Side-chain changes in a minibinder against a TfoX N-terminal domain-containing protein

The target is a TfoX N-terminal domain-containing protein from Microbacteriaceae.

Target sequence: MAEGFNQAFADVAFALQSDPDDDVTLDGDRLLVKGRLFAYLDGSALVVDLPAPRSADLIERGVAQPATGSTAATGAWTAITAEDDWPELASEAHQFVGEPAVGRDS

Starting binder sequence: SEAKVEELREKMIEIYHRFMAMSEEEQLRFGALVVNGEAGKLPEEHRKLANLFETTKAELAAEKGKKAEKYLRVLGEAYEKFAKRAAEAKAKQ

This is the structural model for those sequences.
Amino acid sequence: MAEGFNQAFADVAFALQSDPDDDVTLDGDRLLVKGRLFAYLDGSALVVDLPAPRSADLIERGVAQPATGSTAATGAWTAITAEDDWPELASEAHQFVGEPAVGRDS
Amino acid sequence: SEAKVEELREKMIEIYHRFMAMSEEEQLRFGALVVNGEAGKLPEEHRKLANLFETTKAELAAEKGKKAEKYLRVLGEAYEKFAKRAAEAKAKQ
């Protein structure tokens, strides 16, 4: 079965890809920054790679759930079902995964 | 030219937003008529949008560079998803 159309995910992907910085690509329902996966659509949830403290806070507040991805997360894979939160959290994951590591690899 | 590519990026964004501002029924009708070569049956505003889409796509295809290739892909993928959705809805009638 072909993947169904998800308008909320399409909007997020379009906004990120329309950025003239030229660093975000879409591969099916997977969003990559410089070849690194930072977000993907899993059914009705957007799964994003966020800093571990951010992920834990979202889960504690009941707005996210832990998740897994096809690759190891830079922080923690975090599932978000509330579509209103997707643009902000996808942007956070994009910045987190796309920036050079600080304090971990230096 | 970089200025031309930036102009086309702005048109791509305009096309996307105008399409997403349509109701679901309007979006499906738009897709069905465009896919079947019947864009002439669209209201004038939507015919102009279909025209803008086609000219923007053609102009992006004529540009060189990674940004032009990216925007052409983004615009084409959005169109393909909308056309597929409309075809599936029509098949269920």
């Amino acid at each position: 079965m072909a993947e169904g159309f998800n308008q909320a995910f399409a909007d997020v992907a379009f906004a990120l890809q329309s950025d003239p910085d030229d660093d975000v690509t879409l591969d099916g329902d997977r969003l990559l920054v410089k070849g690194r996966l930072f977000a993907y659509l899993d059914g009705s949830a957007l799964v994003v790679d966020l800093p571990a403290p951010r992920s834990a806070d979202l889960i504690e507040r009941g707005v996210a759930q832990p998740a897994t991805g096809s690759t190891a997360a830079t922080g923690a894979w975090t599932a978000i079902t509330a579509e209103d939160d997707w643009p902000e959290l996808a942007s956070e994951a994009h910045q987190f995964v796309g920036e050079p590591a600080v304090g971990r690899d230096s | 030219s970089e200025a031309k590519v930036e102009e086309l990026r702005e048109k791509m964004i305009e096309i996307y937003h105008r399409f997403m501002a349509m109701s679901e029924e309007e979006q499906l009708r738009f897709g069905a008529l465009v896919v079947n070569g019947e864009a002439g049956k669209l209201p004038e505003e939507h015919r102009k949008l279909a025209n803008l889409f086609e000219t923007t796509k053609a102009e992006l295809a004529a540009e060189k560079g990674k940004k032009a290739e990216k925007y052409l892909r983004v615009l084409g993928e959005a169109y393909e998803k909308f056309a597929k959705r409309a075809a599936e809805a029509k098949a269920k009638q």

All structures here are modelled, and all effects on binding are predicted from them, not measured.

The first step makes K92R in helix 4 of the binder, where Lys92 has no steady contact with the target. The predicted effect on binding is essentially null. Arg92 finds no lasting partner either, which probably explains why exchanging one positive side chain for another matters so little. The starting sequence remains the working design.

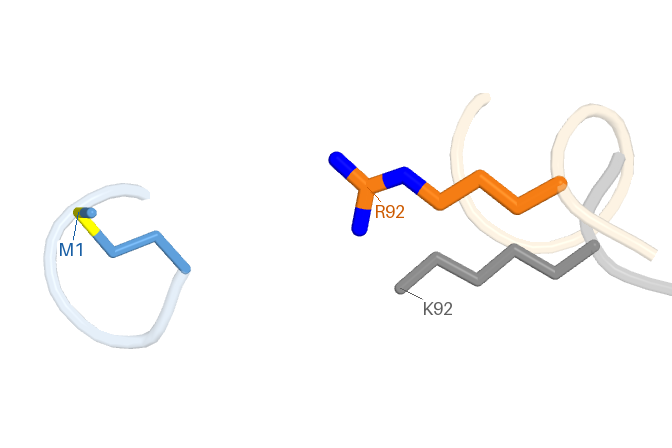
K92R and target Met1, with the old side chain gray, the new one orange and the target's residues blue. The close-ups each come from a single predicted structure, whose polar contacts are dashed; the description keeps to bonds found in a majority of the models.

The next step is K81I, also in helix 4, where Lys81 only grazes target Gly28. Taken alone, this variant is predicted to bind far more tightly than the working design. Ile81 packs against target Phe5. Elsewhere, binder Met20 also reaches Phe5, and binder Glu77 gains a hydrogen bond to target Gln17 and contact with target Leu26. A branched hydrocarbon likely suits the aromatic ring better than a charged lysine does. K81I is carried forward.

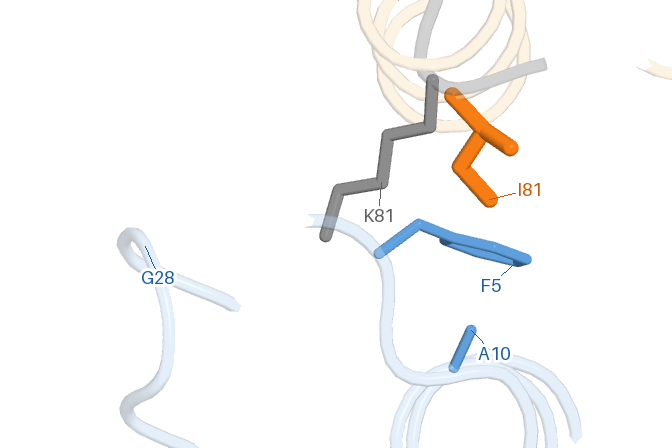
K81I with target Phe5, Ala10 and Gly28.

In helix 1, M12L replaces a methionine that lies against target Phe14 and Ser18. Computed affinity following this edit turns out lower. Leu12 keeps Phe14 but loses Ser18, which binder Tyr71 now touches. The longer, more flexible methionine seems better able to span both target residues, and Met12 stays.

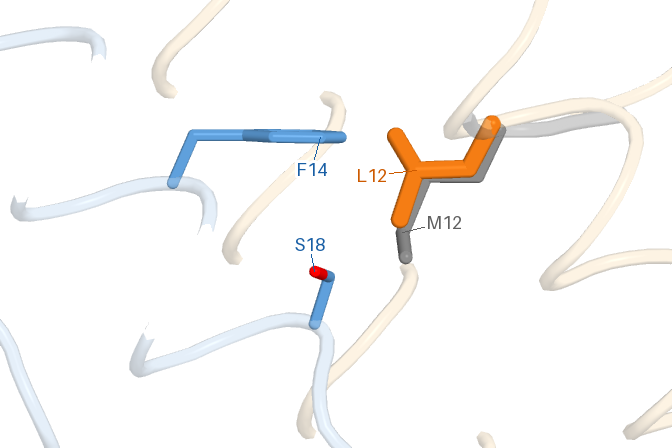
M12L with target Phe14 and Ser18.

The following step pairs E77A with K84E in helix 4. Glu77 hydrogen-bonds to target Gln17 and touches target Leu26, while Lys84 rests on target Phe5. The pair is expected to render the binder far less potent at binding than the working design. Ala77 holds no steady contact, and Glu84 merely brushes target Gly4 and Phe5. Either loss could account for the result, and neither edit is kept.

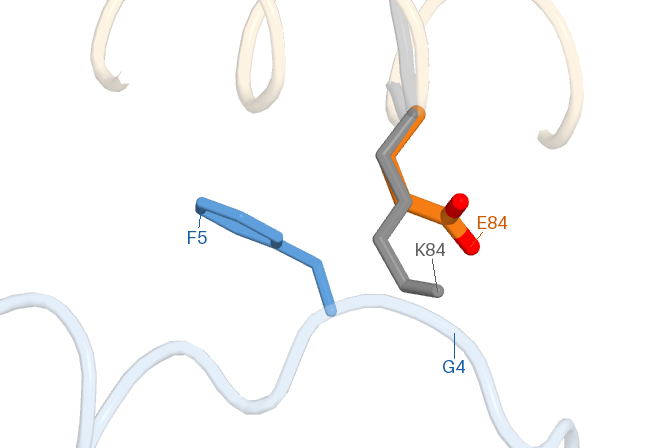
K84E with target Gly4 and Phe5, the old binder laid onto the new pose.

Y71Q changes a helix 4 tyrosine that lightly touches target Gln17, Ser18 and Pro20. Compared with the working design, it produces far looser predicted binding. The variant cannot be placed reliably on the target, so its contacts cannot be interpreted. The tyrosine's faint contacts do not explain so large an effect, though its ring may help support the binder's own fold. Tyr71 is retained.

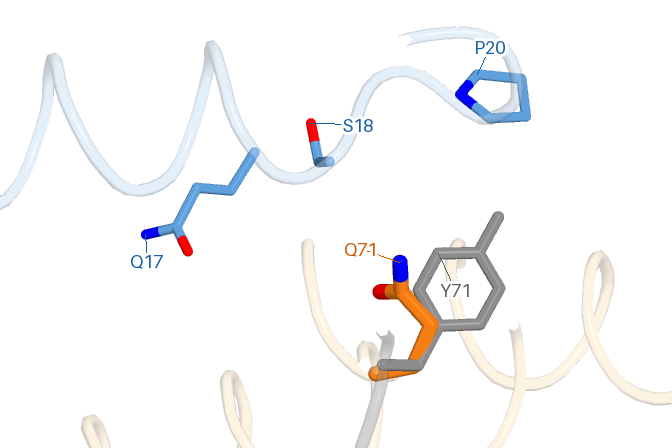
Y71Q with target Gln17, Ser18 and Pro20.

Farther along helix 4, R85Q replaces an arginine that leans on target Phe5. The edit appears detrimental to modelled binding. Gln85 makes no lasting contact with the target, suggesting that this shorter polar side chain cannot cover the ring as arginine's long stem and flat tip can. The working design is unchanged.

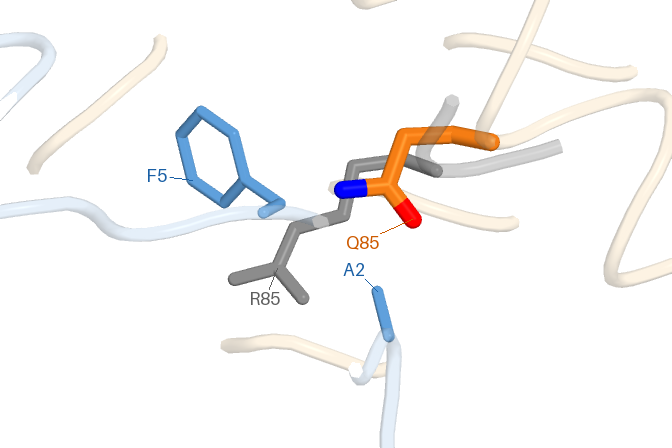
R85Q with target Ala2 and Phe5.

E77S returns to the glutamate that engages target Gln17 and Leu26. Its predicted effect on binding is unfavorable. Ser77 scarcely reaches either residue, and although binder Lys70 gains contact with Gln17, binder Lys84 slips off target Phe5. Serine can form hydrogen bonds but is probably too short to make this one. The edit is set aside.

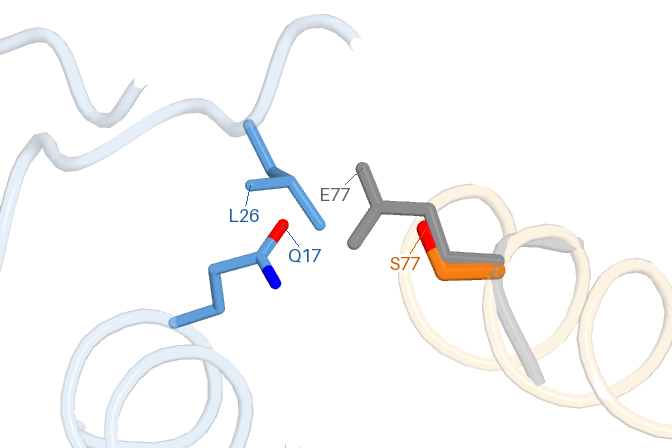
E77S with target Gln17 and Leu26.

The next step combines K84L and E88D in helix 4, where Lys84 packs against target Phe5 and Glu88 just skims it. This variant is predicted to bind less tightly than the working design. Leu84 and Asp88 touch Phe5 much as their predecessors do, so the contacts offer no explanation, and the cost cannot be assigned to one edit. Both are dropped.

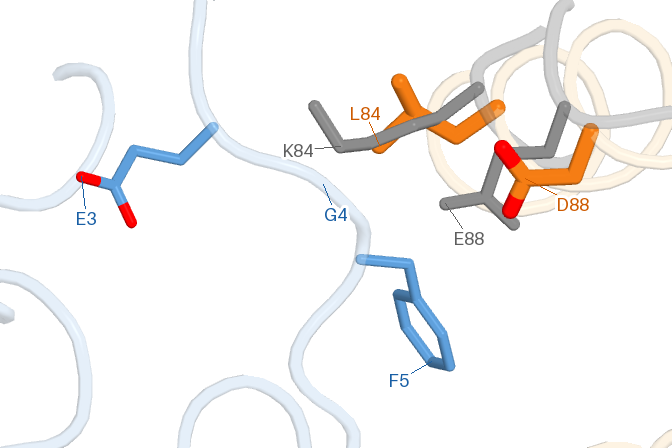
K84L and E88D with target Glu3, Gly4 and Phe5.

A39V enlarges an alanine in a binder loop that has no regular contact with the target. Computed affinity turns out about the same. Val39 also stays out of the interface, so its added hydrophobic surface presumably has nothing on the target to bury against. The working design keeps Ala39.

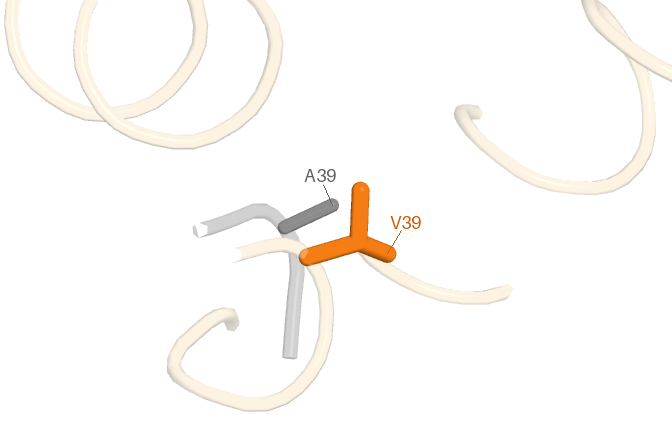
A39V, with no target residue close enough to be drawn.

Another step joins R9K in helix 1 with E77D in helix 4. Arg9 hydrogen-bonds to the backbone of target Ser18 and lies against target Pro20, while Glu77 holds target Gln17 and Leu26. Together, the edits are expected to leave the binder far weaker than the working design. Lys9 hardly touches Ser18 and Pro20, and Asp77 keeps Leu26 but loses the bond to Gln17. Binder Met12 also loses Ser18, and binder Lys70 loses a hydrogen bond to the backbone of target Asp19. Both edits preserve charge while shortening the side chain, so reach and geometry likely matter, although their separate shares are unknown. Neither is adopted.

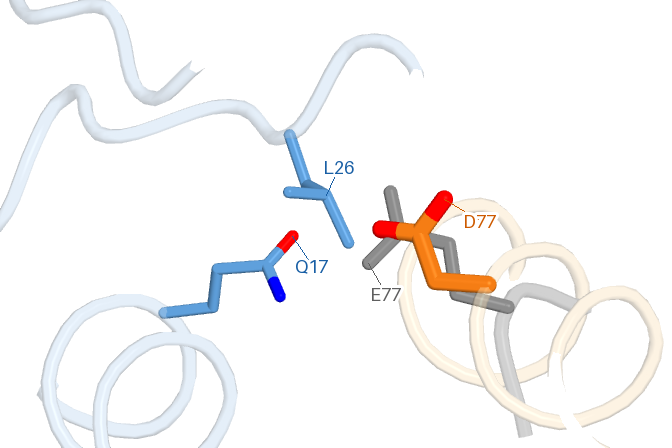
E77D with target Gln17 and Leu26.

E77K reverses the charge of the same glutamate, the partner of target Gln17 and Leu26. Against the working design, it produces much looser modelled binding. Lys77 still packs against Leu26 but makes no hydrogen bond to Gln17. Packing alone seems insufficient here, and a positive charge may add a penalty of its own. Glu77 stays.

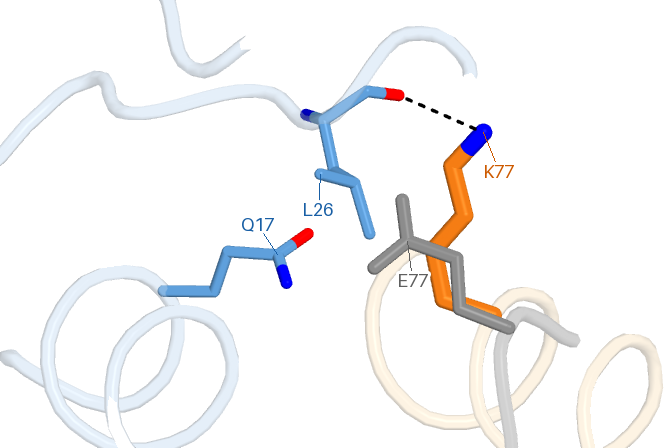
E77K with target Gln17 and Leu26.

Next, Q27A in helix 2 accompanies E77Q. Gln27 has only glancing contact with target Phe5 and Gln7, while Glu77 meets target Gln17 and Leu26. The pair appears inconsequential for predicted binding. Ala27 has no steady partner, and Gln77 preserves the hydrogen bond to Gln17 without the packing on Leu26. Binder Ile81 gains target Ala10, while binder Lys84 loses Phe5. Among the replacements at position 77, only glutamine keeps that bond, which suggests that it matters more than the negative charge, though Q27A could mask a difference. The working design does not change.

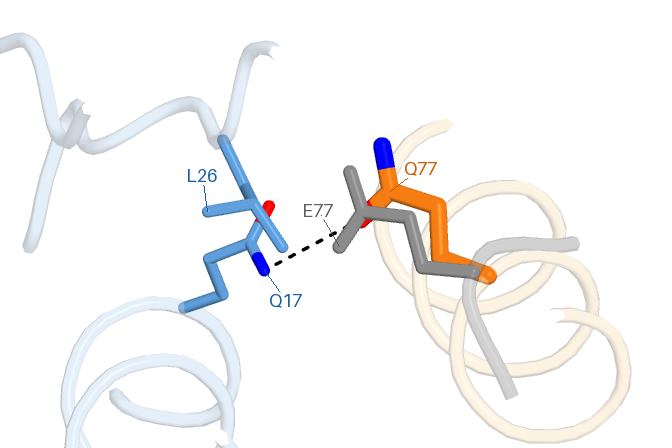
E77Q with target Gln17 and Leu26.

E88N alters the helix 4 glutamate that skims target Phe5. Its computed effect on binding is unfavorable. Asn88 picks up target Met1, but binder Lys84 loses its hold on Phe5. That may be a poor trade, or the position may prefer a longer side chain, which would also fit the variant containing E88D. Glu88 is retained.

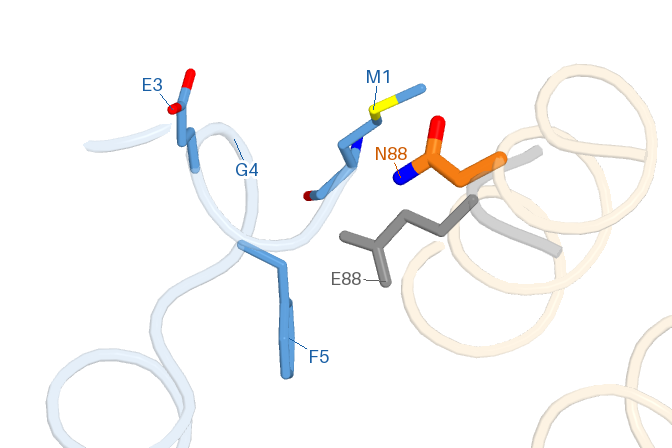
E88N with target Met1, Glu3, Gly4 and Phe5.

The following step makes K84I and K92R in helix 4. Lys84 rests on target Phe5, whereas Lys92 has no stable contact. This variant is predicted to bind more tightly than the working design. Ile84 still packs against Phe5, and Arg92 remains unengaged. Since K92R alone is neutral in the starting design, K84I is the likelier source of the gain, perhaps because it gives the ring a firmer nonpolar neighbor. The earlier leucine here comes paired with E88D, so that variant's loss could reflect either leucine's shape or its companion edit. Both K84I and K92R join the working design.

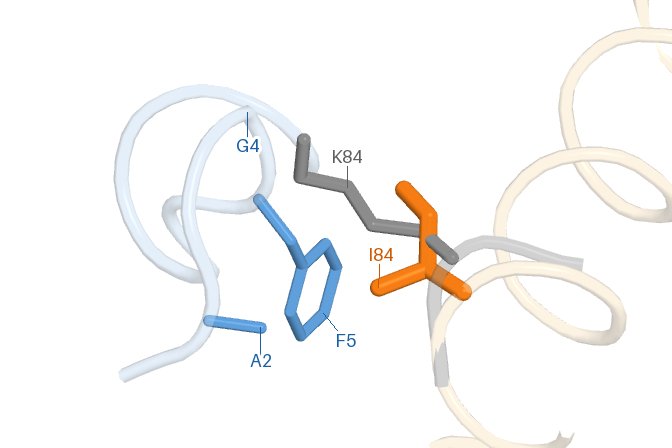
K84I with target Ala2, Gly4 and Phe5.

Back in helix 1, M20I replaces a methionine that touches target Phe5 and Gln7. Predicted affinity following the edit turns out lower. Ile20 retains Gln7 but no longer reaches Phe5. As at position 12, a shorter branched side chain seems unable to bridge two partners as methionine does. Met20 stays.

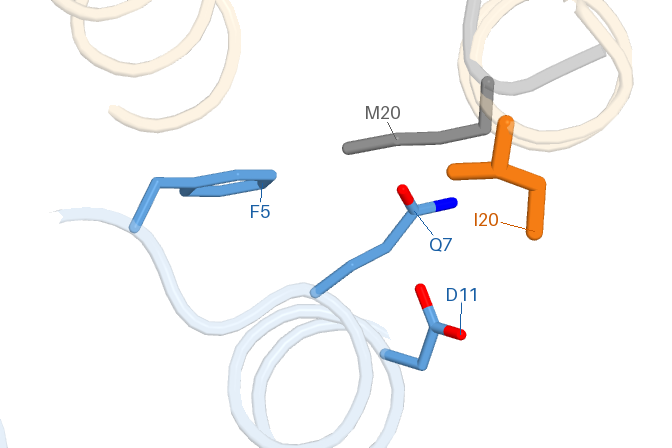
M20I with target Phe5, Gln7 and Asp11.

R85F revisits the helix 4 arginine that leans on target Phe5. The edit is expected to render the binder more potent at binding than the working design. Phe85 packs against both Ala2 and Phe5 of the target. In helix 2, binder Glu24 now touches target Met1 and hydrogen-bonds to the backbone of Met1 and Ala2. Given the loss with glutamine, this position likely rewards a large, flat side chain, and a nonpolar ring may help settle the target's N-terminal loop. R85F is carried forward.

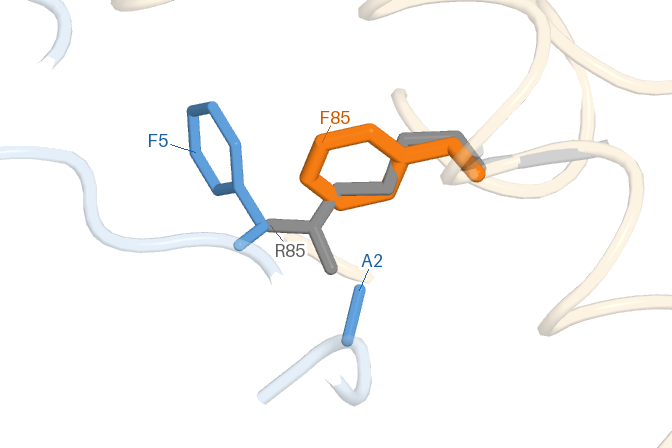
R85F with target Ala2 and Phe5.

The best design of the series carries K81I, K84I, R85F and K92R. It is predicted to bind far better than the start, and its interface is modelled with confidence.

Final binder sequence: SEAKVEELREKMIEIYHRFMAMSEEEQLRFGALVVNGEAGKLPEEHRKLANLFETTKAELAAEKGKKAEKYLRVLGEAYEIFAIFAAEAKARQ

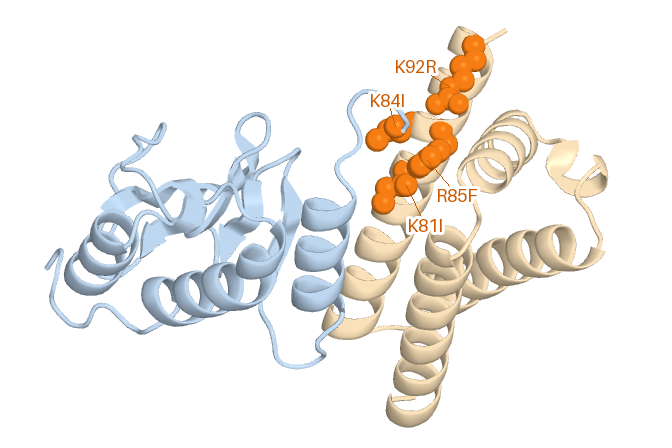
The whole final complex, with the target pale blue, the binder pale orange and the side chains that differ from the start as orange spheres.

For this target, the predictions favor a nonpolar cluster around its Phe5: isoleucine at binder positions 81 and probably 84, an aromatic ring at 85 and a long methionine at 20. Along the target's helix, they favor keeping binder Met12 against Phe14 and Ser18. Binder Ile13, Tyr16 and Val74 also cover target Phe14, with Tyr16 hydrogen-bonding to target Ala10 and Asp11, although no step tests these positions.

On the polar side, the predictions favor glutamate, or possibly glutamine, at binder position 77 to hydrogen-bond with target Gln17. They also support retaining binder Tyr71 and Glu88 and, less certainly, Arg9, which bonds to the backbone of target Ser18. They argue against shortening side chains that bridge two target residues, placing lysine at 77 and assuming that a lightly touching residue is free to change. The edits at binder positions 39 and 92, outside the interface, bring no predicted gain on their own.